# Mutating a nanobody against a glutamyl-tRNA synthetase

The target is a glutamyl-tRNA synthetase from Lactobacillaceae, possibly a single domain of it. The site is a helical surface with an adjoining loop.

Target sequence: MPYKLKVKTDGKETIYERKEAPMLENLLDALKVQRQEIVMYSDPKKLPTDKDNERLLSLRAEFAANFWKNGLTKKDVLSGVTAIEGLTSIVNAINETLGSPLSEDDLEEKKDNEKPKK

Starting nanobody: EVQVVESGGGLVQPGGSLRLSCAASGFTSPEFSIPWGWYRQAPGNQHERVAIILEQPLAFYPDSVKGRFTISRDNAKNTGYLQMNSLKSEDTAVYYCAATTLLNVSKFYWGQGTQVTVSS

In silico complex, binder last:
Amino acid sequence: MPYKLKVKTDGKETIYERKEAPMLENLLDALKVQRQEIVMYSDPKKLPTDKDNERLLSLRAEFAANFWKNGLTKKDVLSGVTAIEGLTSIVNAINETLGSPLSEDDLEEKKDNEKPKK
Amino acid sequence: EVQVVESGGGLVQPGGSLRLSCAASGFTSPEFSIPWGWYRQAPGNQHERVAIILEQPLAFYPDSVKGRFTISRDNAKNTGYLQMNSLKSEDTAVYYCAATTLLNVSKFYWGQGTQVTVSS
Repeated sequence: MPYKLKVKTDGKETIYERKEAPMLENLLDALKVQRQEIVMYSDPKKLPTDKDNERLLSLRAEFAANFWKNGLTKKDVLSGVTAIEGLTSIVNAINETLGSPLSEDDLEEKKDNEKPKK
Repeated sequence: EVQVVESGGGLVQPGGSLRLSCAASGFTSPEFSIPWGWYRQAPGNQHERVAIILEQPLAFYPDSVKGRFTISRDNAKNTGYLQMNSLKSEDTAVYYCAATTLLNVSKFYWGQGTQVTVSS
């Protein structure tokens, strides 16, 4: 933190920067990426296809445009973000937005003494 | 070119444990070999996926190993792991590691396999 993304447009490199934590709108986009991954791997007898790759990349680009904002479009991400460094930056931001899943140990502790305020 | 090598197989009694390792090398970028998967094949059977771990540390297991097997990874070492507990004779198989890259999730890199034998 902060989050940075390098984007090349018309031969010029711009560094987009986000200093804020991910917001709930970013979580909605990150969940779309996660759902696509679940679909790709939930059936152990199927391997991902080139269409799955395209869909995943498209959803990651959509996340990036909405995450870094400042006039950044999905098209700008797809055309101007590098395949290794840039994509890694987007994936890291998605992972931080999603956080870590709850463990079984966490759930067991709550079972015994949980009194949630709802 | 990405290469993966399994290790940690062996002979173990029912109820025992083993930890398999999958070392990956040849990445253009050292950060990601995701997803990691483990498959097994017993003689006369088809390949069965027993674990896979995804980018957003999600893991999937078939009912046959759920609760007994745990997949994990160490990205700094480019190594995936499969912890196998409460082993049963039906777990006897050759275990294969499979890895993909962030750049092309539809291409898997496979190891040569490591034998796991569960016998009294």

Numbering is sequential along each chain and follows no antibody scheme. Initially, the binder's CDR2 lies against the target helix bearing Glu37 and Tyr41, while CDR3 reaches from target Leu47 and Asn53 to Ile84 and Leu87. The structures, and every verdict on whether a mutation strengthens, weakens or maintains binding, come from computation rather than measurement. Each step mutates the template, meaning the best design so far.

## Step 1: p.Val105Pro, p.Ser106Ala, p.Phe108Pro

These CDR3 mutations are together predicted to be harmless, and the template stays. Hydrogen bonds to target Asn53 and Asp50 disappear, as does packing against Leu56 and Pro48. The new residues still rest on target Met40, Asn53, Thr49 and Leu47, which may be enough to hold the loop.

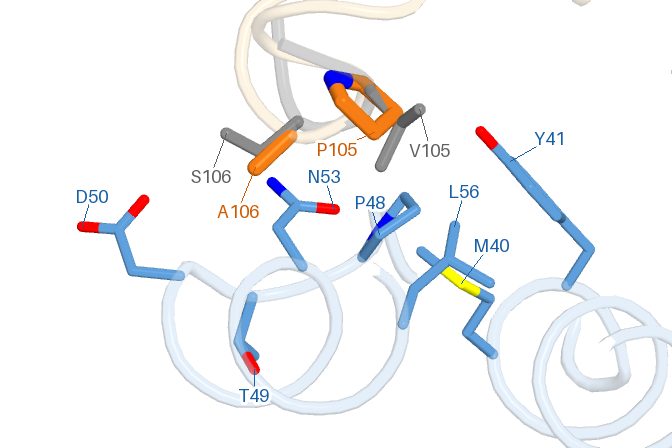
Binder p.Val105Pro and p.Ser106Ala, with old side chains gray and new ones orange, beside target Met40, Thr49, Asp50 and Asn53 in blue. Here and below, any dashes link polar atoms that lie close in one sampled model; the description keeps to bonds found in a majority of the models.

## Step 2: p.Val105Pro

Alone, p.Val105Pro ranks level with the template and is not kept. In a shifted pose, proline retains target Met40 and Asn53 but leaves Leu56, and the backbone hydrogen bond moves from target Asn53 to Tyr41. Another compact, nonpolar residue apparently fits here.

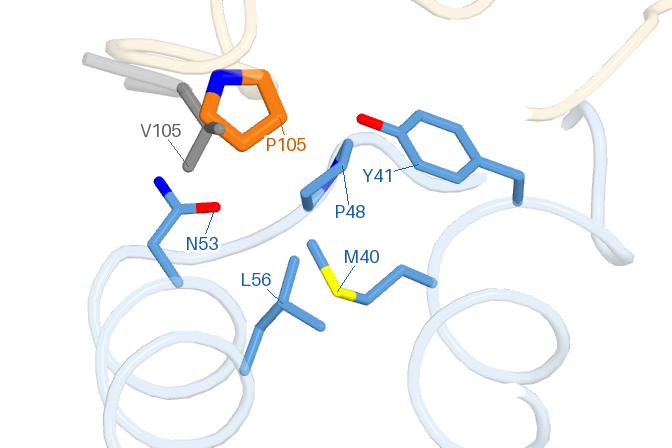
Binder p.Val105Pro with target Met40, Tyr41, Asn53 and Leu56.

## Step 3: p.Gln56Asn

Predicted affinity is essentially unchanged by p.Gln56Asn, so the template stands. The shorter amide lies against target Leu98 just as glutamine does.

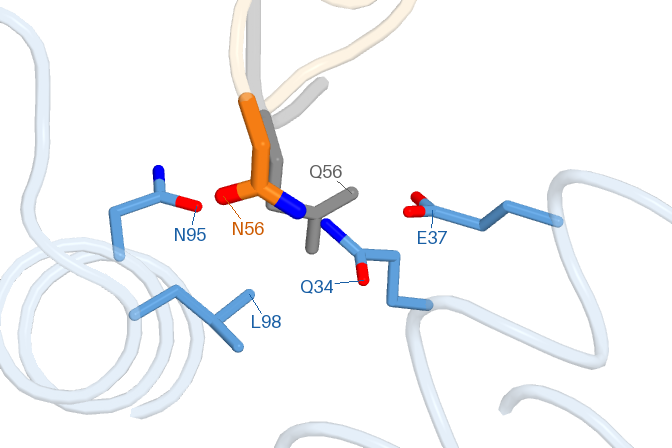
Binder p.Gln56Asn near target Glu37 and Leu98, with the old binder overlaid on the new pose.

## Step 4: p.Pro35Asn, p.Gln56Asn, p.Ser106Ala

This combination is predicted to bind more tightly and becomes the template. Binder Asn56 now hydrogen-bonds to target Glu37, position 35 leaves target Tyr41, and Ala106 touches target Thr49 and Asp50 without serine's hydrogen bond.

The pose shifts and engages more framework: binder Tyr39 meets target Leu47, while binder Arg49 gains packing against target Tyr41 and a backbone hydrogen bond with Pro44. Since p.Gln56Asn alone is neutral, the gain seems to depend on at least one of its companions.

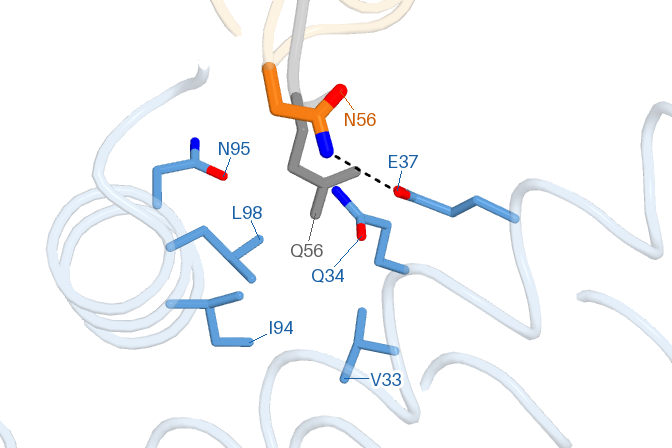
Binder p.Gln56Asn with target Gln34, Glu37, Asn95 and Leu98.

## Step 5: p.Ile52Thr, p.Leu54Met, p.Leu103Trp

The variant ranks about the same and is not adopted. Binder Thr52 and Met54 still cover target Tyr41. Binder Trp103 keeps target Ala83 and Ile84, and its backbone bonds to target Asn53, suggesting room for an aromatic ring at this position.

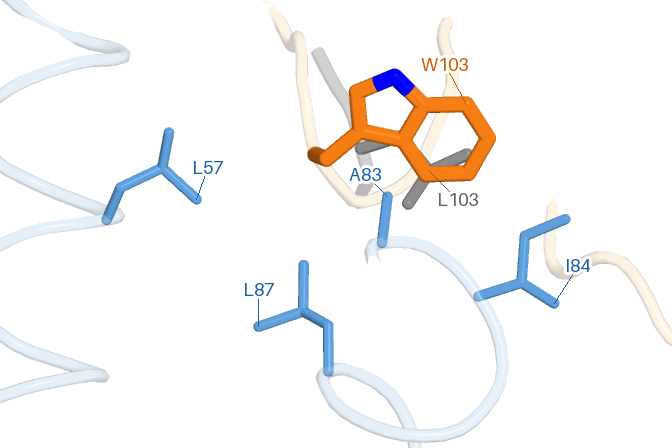
Binder p.Leu103Trp with target Ala83, Ile84 and Leu87.

## Step 6: p.Asn56Gly, p.Thr100Ile, p.Val105Ala

Predicted affinity is lower, and the mutations are dropped. Binder Gly56 has no amide to offer target Glu37, and Ala105 loses target Met40 and the hydrogen bond to Asn53. Binder Ile100 only grazes target Tyr41, probably too little to compensate for the trimmed side chains.

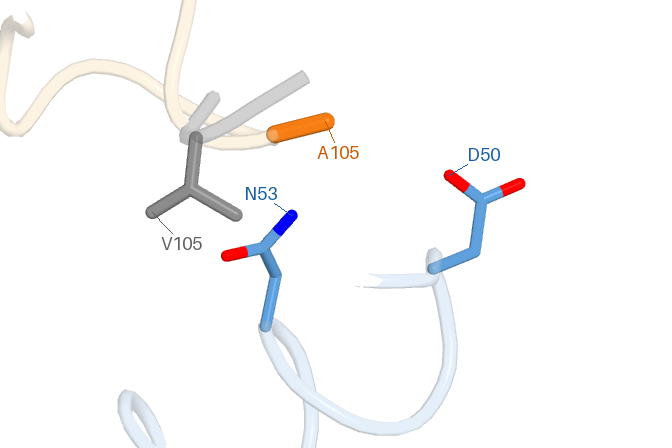
Binder p.Val105Ala near target Asp50 and Asn53, with the old binder overlaid on the new pose.

## Step 7: p.Asn104Asp

The mutation p.Asn104Asp is predicted to be harmless, leaving the template as it is. Packing against target Asn53 gives way to a negative charge near target Asp50. The shifted pose breaks binder Asn56's bond to target Glu37, but a new salt bridge between binder Glu55 and target Arg60 may offset these costs.

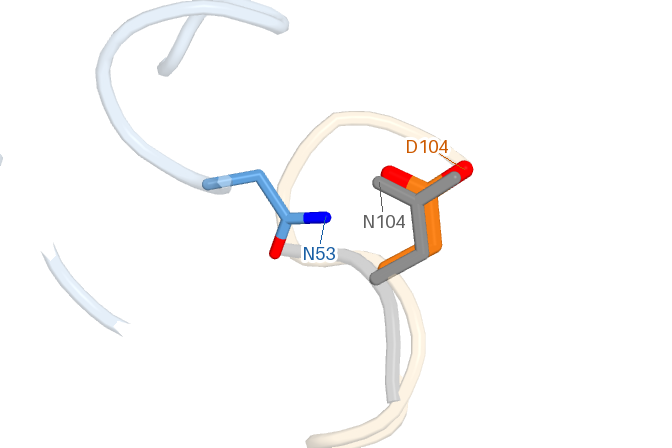
Binder p.Asn104Asp beside target Asn53.

## Step 8: p.Ser33Gln, p.Leu54Phe, p.Asn104Leu

This set ranks far worse and is discarded. No reliable pose emerges, so contacts cannot explain the result. In the template, binder Leu54 sits against target Glu37 and Tyr41, and Asn104 against target Asn53; a bulky ring or a lost polar group might disturb either spot.

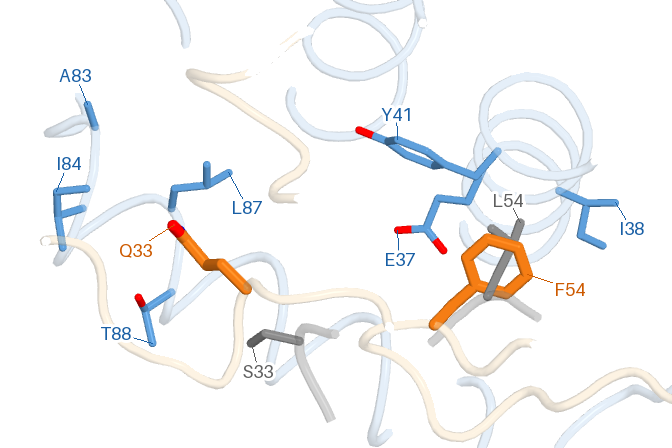
Binder p.Leu54Phe and p.Ser33Gln with target Glu37, Tyr41, Ile84 and Thr88.

## Step 9: p.Tyr61Asn

With p.Tyr61Asn the nanobody is predicted to bind more weakly, so tyrosine stays. Neither residue holds a lasting target contact, yet CDR3 loses packing against target Ala83 and Asn53. The effect looks indirect, perhaps through support of the nanobody's own structure.

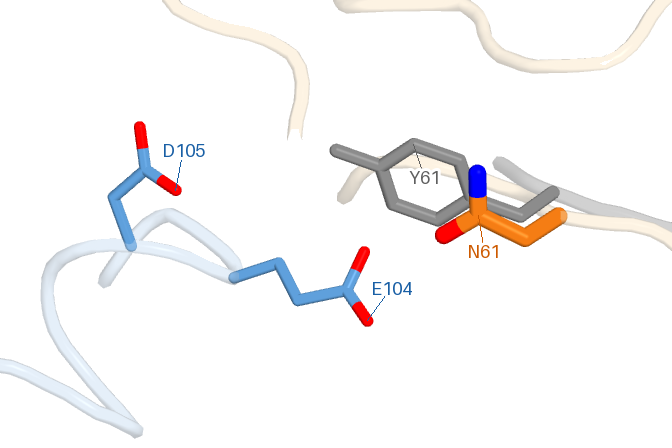
Binder p.Tyr61Asn with target Glu104 and Asp105.

## Step 10: p.Phe32Tyr, p.Ile52Tyr, p.Val105Asn

Predicted affinity is much lower, and the template is retained. The variant cannot be placed with confidence. The original residues offer nonpolar surfaces to target Thr88, Tyr41 and Met40 respectively, so added polarity or bulk may be responsible, though no mutation is isolated.

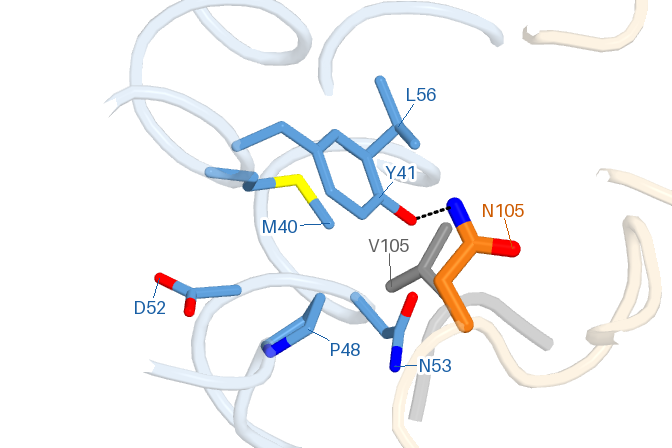
Binder p.Val105Asn with target Met40, Asn53 and Leu56.

## Step 11: p.Pro30Ala, p.Ala59Gly, p.Val105Tyr

Together these are predicted to be very harmful and are rejected. The pose is again uncertain. Of the replaced residues, only Val105 steadily touches the target, making crowding near target Met40 and Asn53 plausible. The other mutations could also loosen their loops.

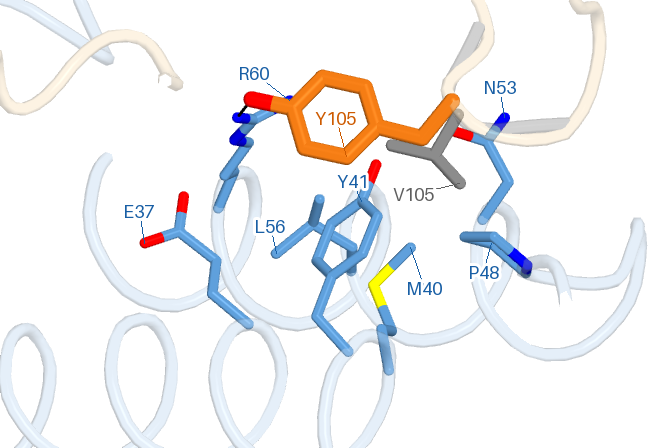
Binder p.Val105Tyr with target Met40, Tyr41, Asn53 and Leu56.

## Step 12: p.Ser33Lys

The mutation p.Ser33Lys is predicted to be helpful and joins the template. Serine has no stable target contact, whereas the longer lysine just reaches target Thr88 and Asn92 as the pose shifts. The gain belongs to this mutation, although such light contact does not fully explain it.

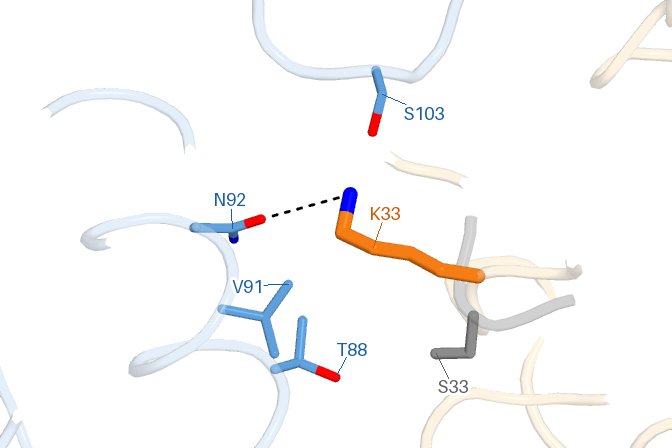
Binder p.Ser33Lys with target Thr88, Val91 and Asn92.

## Step 13: p.Glu55Leu, p.Pro57Asn, p.Ala106Thr

This variant is predicted to bind worse and is set aside. Binder Leu55 removes a like charge near target Glu37 but also the hydrogen bond to target Asn95, which may matter more. Binder position 57 remains peripheral, and Thr106 keeps target Thr49.

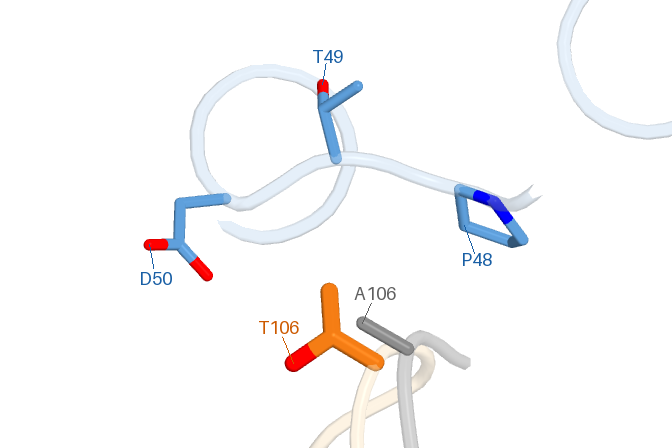
Binder p.Ala106Thr with target Pro48, Thr49 and Asp50.

## Step 14: p.Phe32Thr, p.Asn56Asp, p.Phe60Tyr

The trio ranks far worse and is not carried forward. Without a dependable pose, only the template offers clues. Binder Asp56 would confront target Glu37 with a like charge, Thr32 lacks the ring that meets target Ile84, and Tyr60 adds a hydroxyl near target Ile38 and Tyr41.

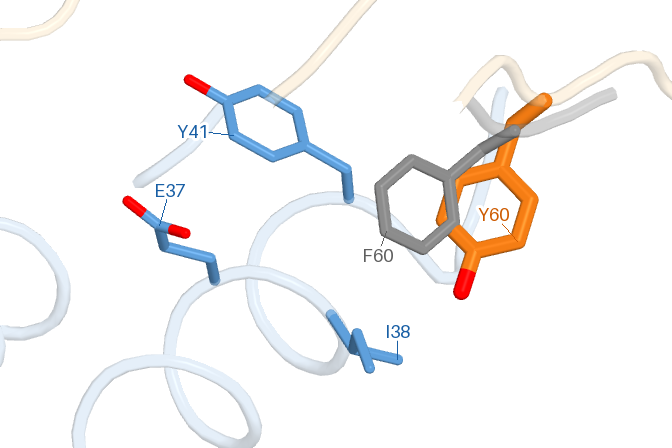
Binder p.Phe60Tyr with target Glu37, Ile38 and Tyr41.

## Step 15: p.Phe32Ser, p.Leu102Pro, p.Val105Pro

The design is predicted to bind much more weakly, and the template holds. Binder Ser32 loses target Ile84, while Pro102 exchanges target Leu87 and Val91 for a backbone bond to Arg60. As the pose shifts, CDR2 loses its hydrogen bonds to target Glu37 and Asn95. Binder Pro105 is tolerated on the starting design, so suspicion falls on the other mutations or the combination.

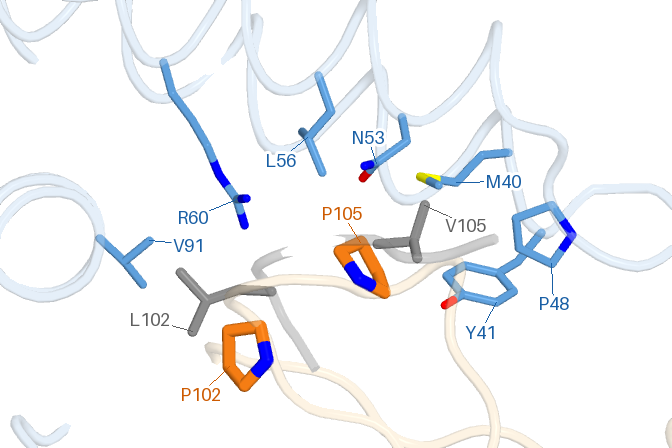
Binder p.Val105Pro and p.Leu102Pro with target Met40, Tyr41, Arg60 and Val91.

## Step 16: p.Leu102Ala, p.Leu103Phe, p.Lys107Arg

Predicted affinity is higher, and all three enter the template. Binder Ala102 gives up target Leu87 and Val91, and its backbone bonds to target Arg60. Binder Phe103 trades target Ala83 and a backbone bond to Asn53 for packing across Ile84, Leu87 and Thr88. Binder Asn104 now bonds to target Asn53, while Arg107 has no steady target contact. The smaller alanine may make room for the neighbouring ring, but the contributions cannot be separated.

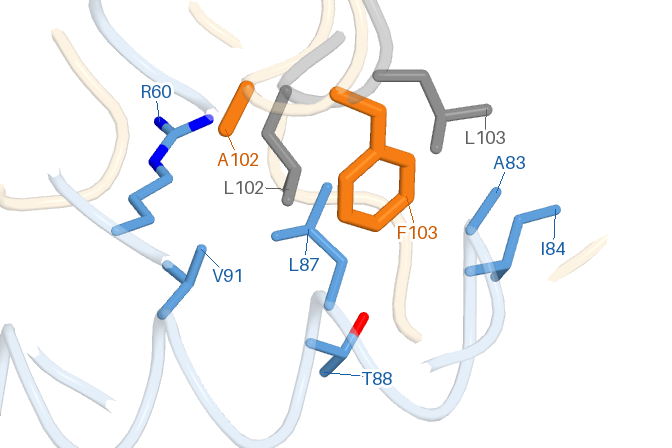
Binder p.Leu103Phe and p.Leu102Ala with target Arg60, Ile84, Leu87 and Thr88.

## The resulting design

The best design comes from step 16 and ranks far better than the start. It carries p.Ser33Lys, p.Pro35Asn, p.Gln56Asn, p.Leu102Ala, p.Leu103Phe, p.Ser106Ala and p.Lys107Arg, and its interface is confidently predicted.

Final sequence: EVQVVESGGGLVQPGGSLRLSCAASGFTSPEFKINWGWYRQAPGNQHERVAIILENPLAFYPDSVKGRFTISRDNAKNTGYLQMNSLKSEDTAVYYCAATTAFNVARFYWGQGTQVTVSS

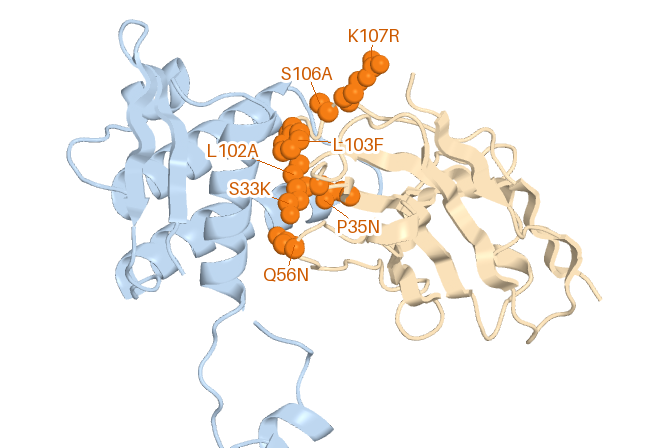
The final complex, with the target pale blue, the binder pale orange and side chains that differ from the start as orange spheres.

## What this target wants

The predictions favor nonpolar cover of target Tyr41 by binder Ile52, Leu54 and Phe60, and aromatic rings at binder 32 and 103 against target Ile84. They favor a compact, nonpolar residue at binder 105 beside target Met40, and a small one at 102 when paired with Phe103. Binder Tyr39, Phe108 and Trp110 gather around target Leu47.

The favored polar pairs join binder Lys33 to target Asn92, Glu55 to Asn95, Asn56 to Glu37 and Asn104 to Asn53, with binder Arg49 holding the target backbone.

The predictions disfavor asparagine in place of binder Tyr61, despite its lack of steady target contact. More tentatively, because the evidence comes from combined mutations, they argue against replacing binder Phe32 or Glu55, aromatic bulk at 52 or 54, glycine or aspartate at 56, and alanine, asparagine or tyrosine at 105.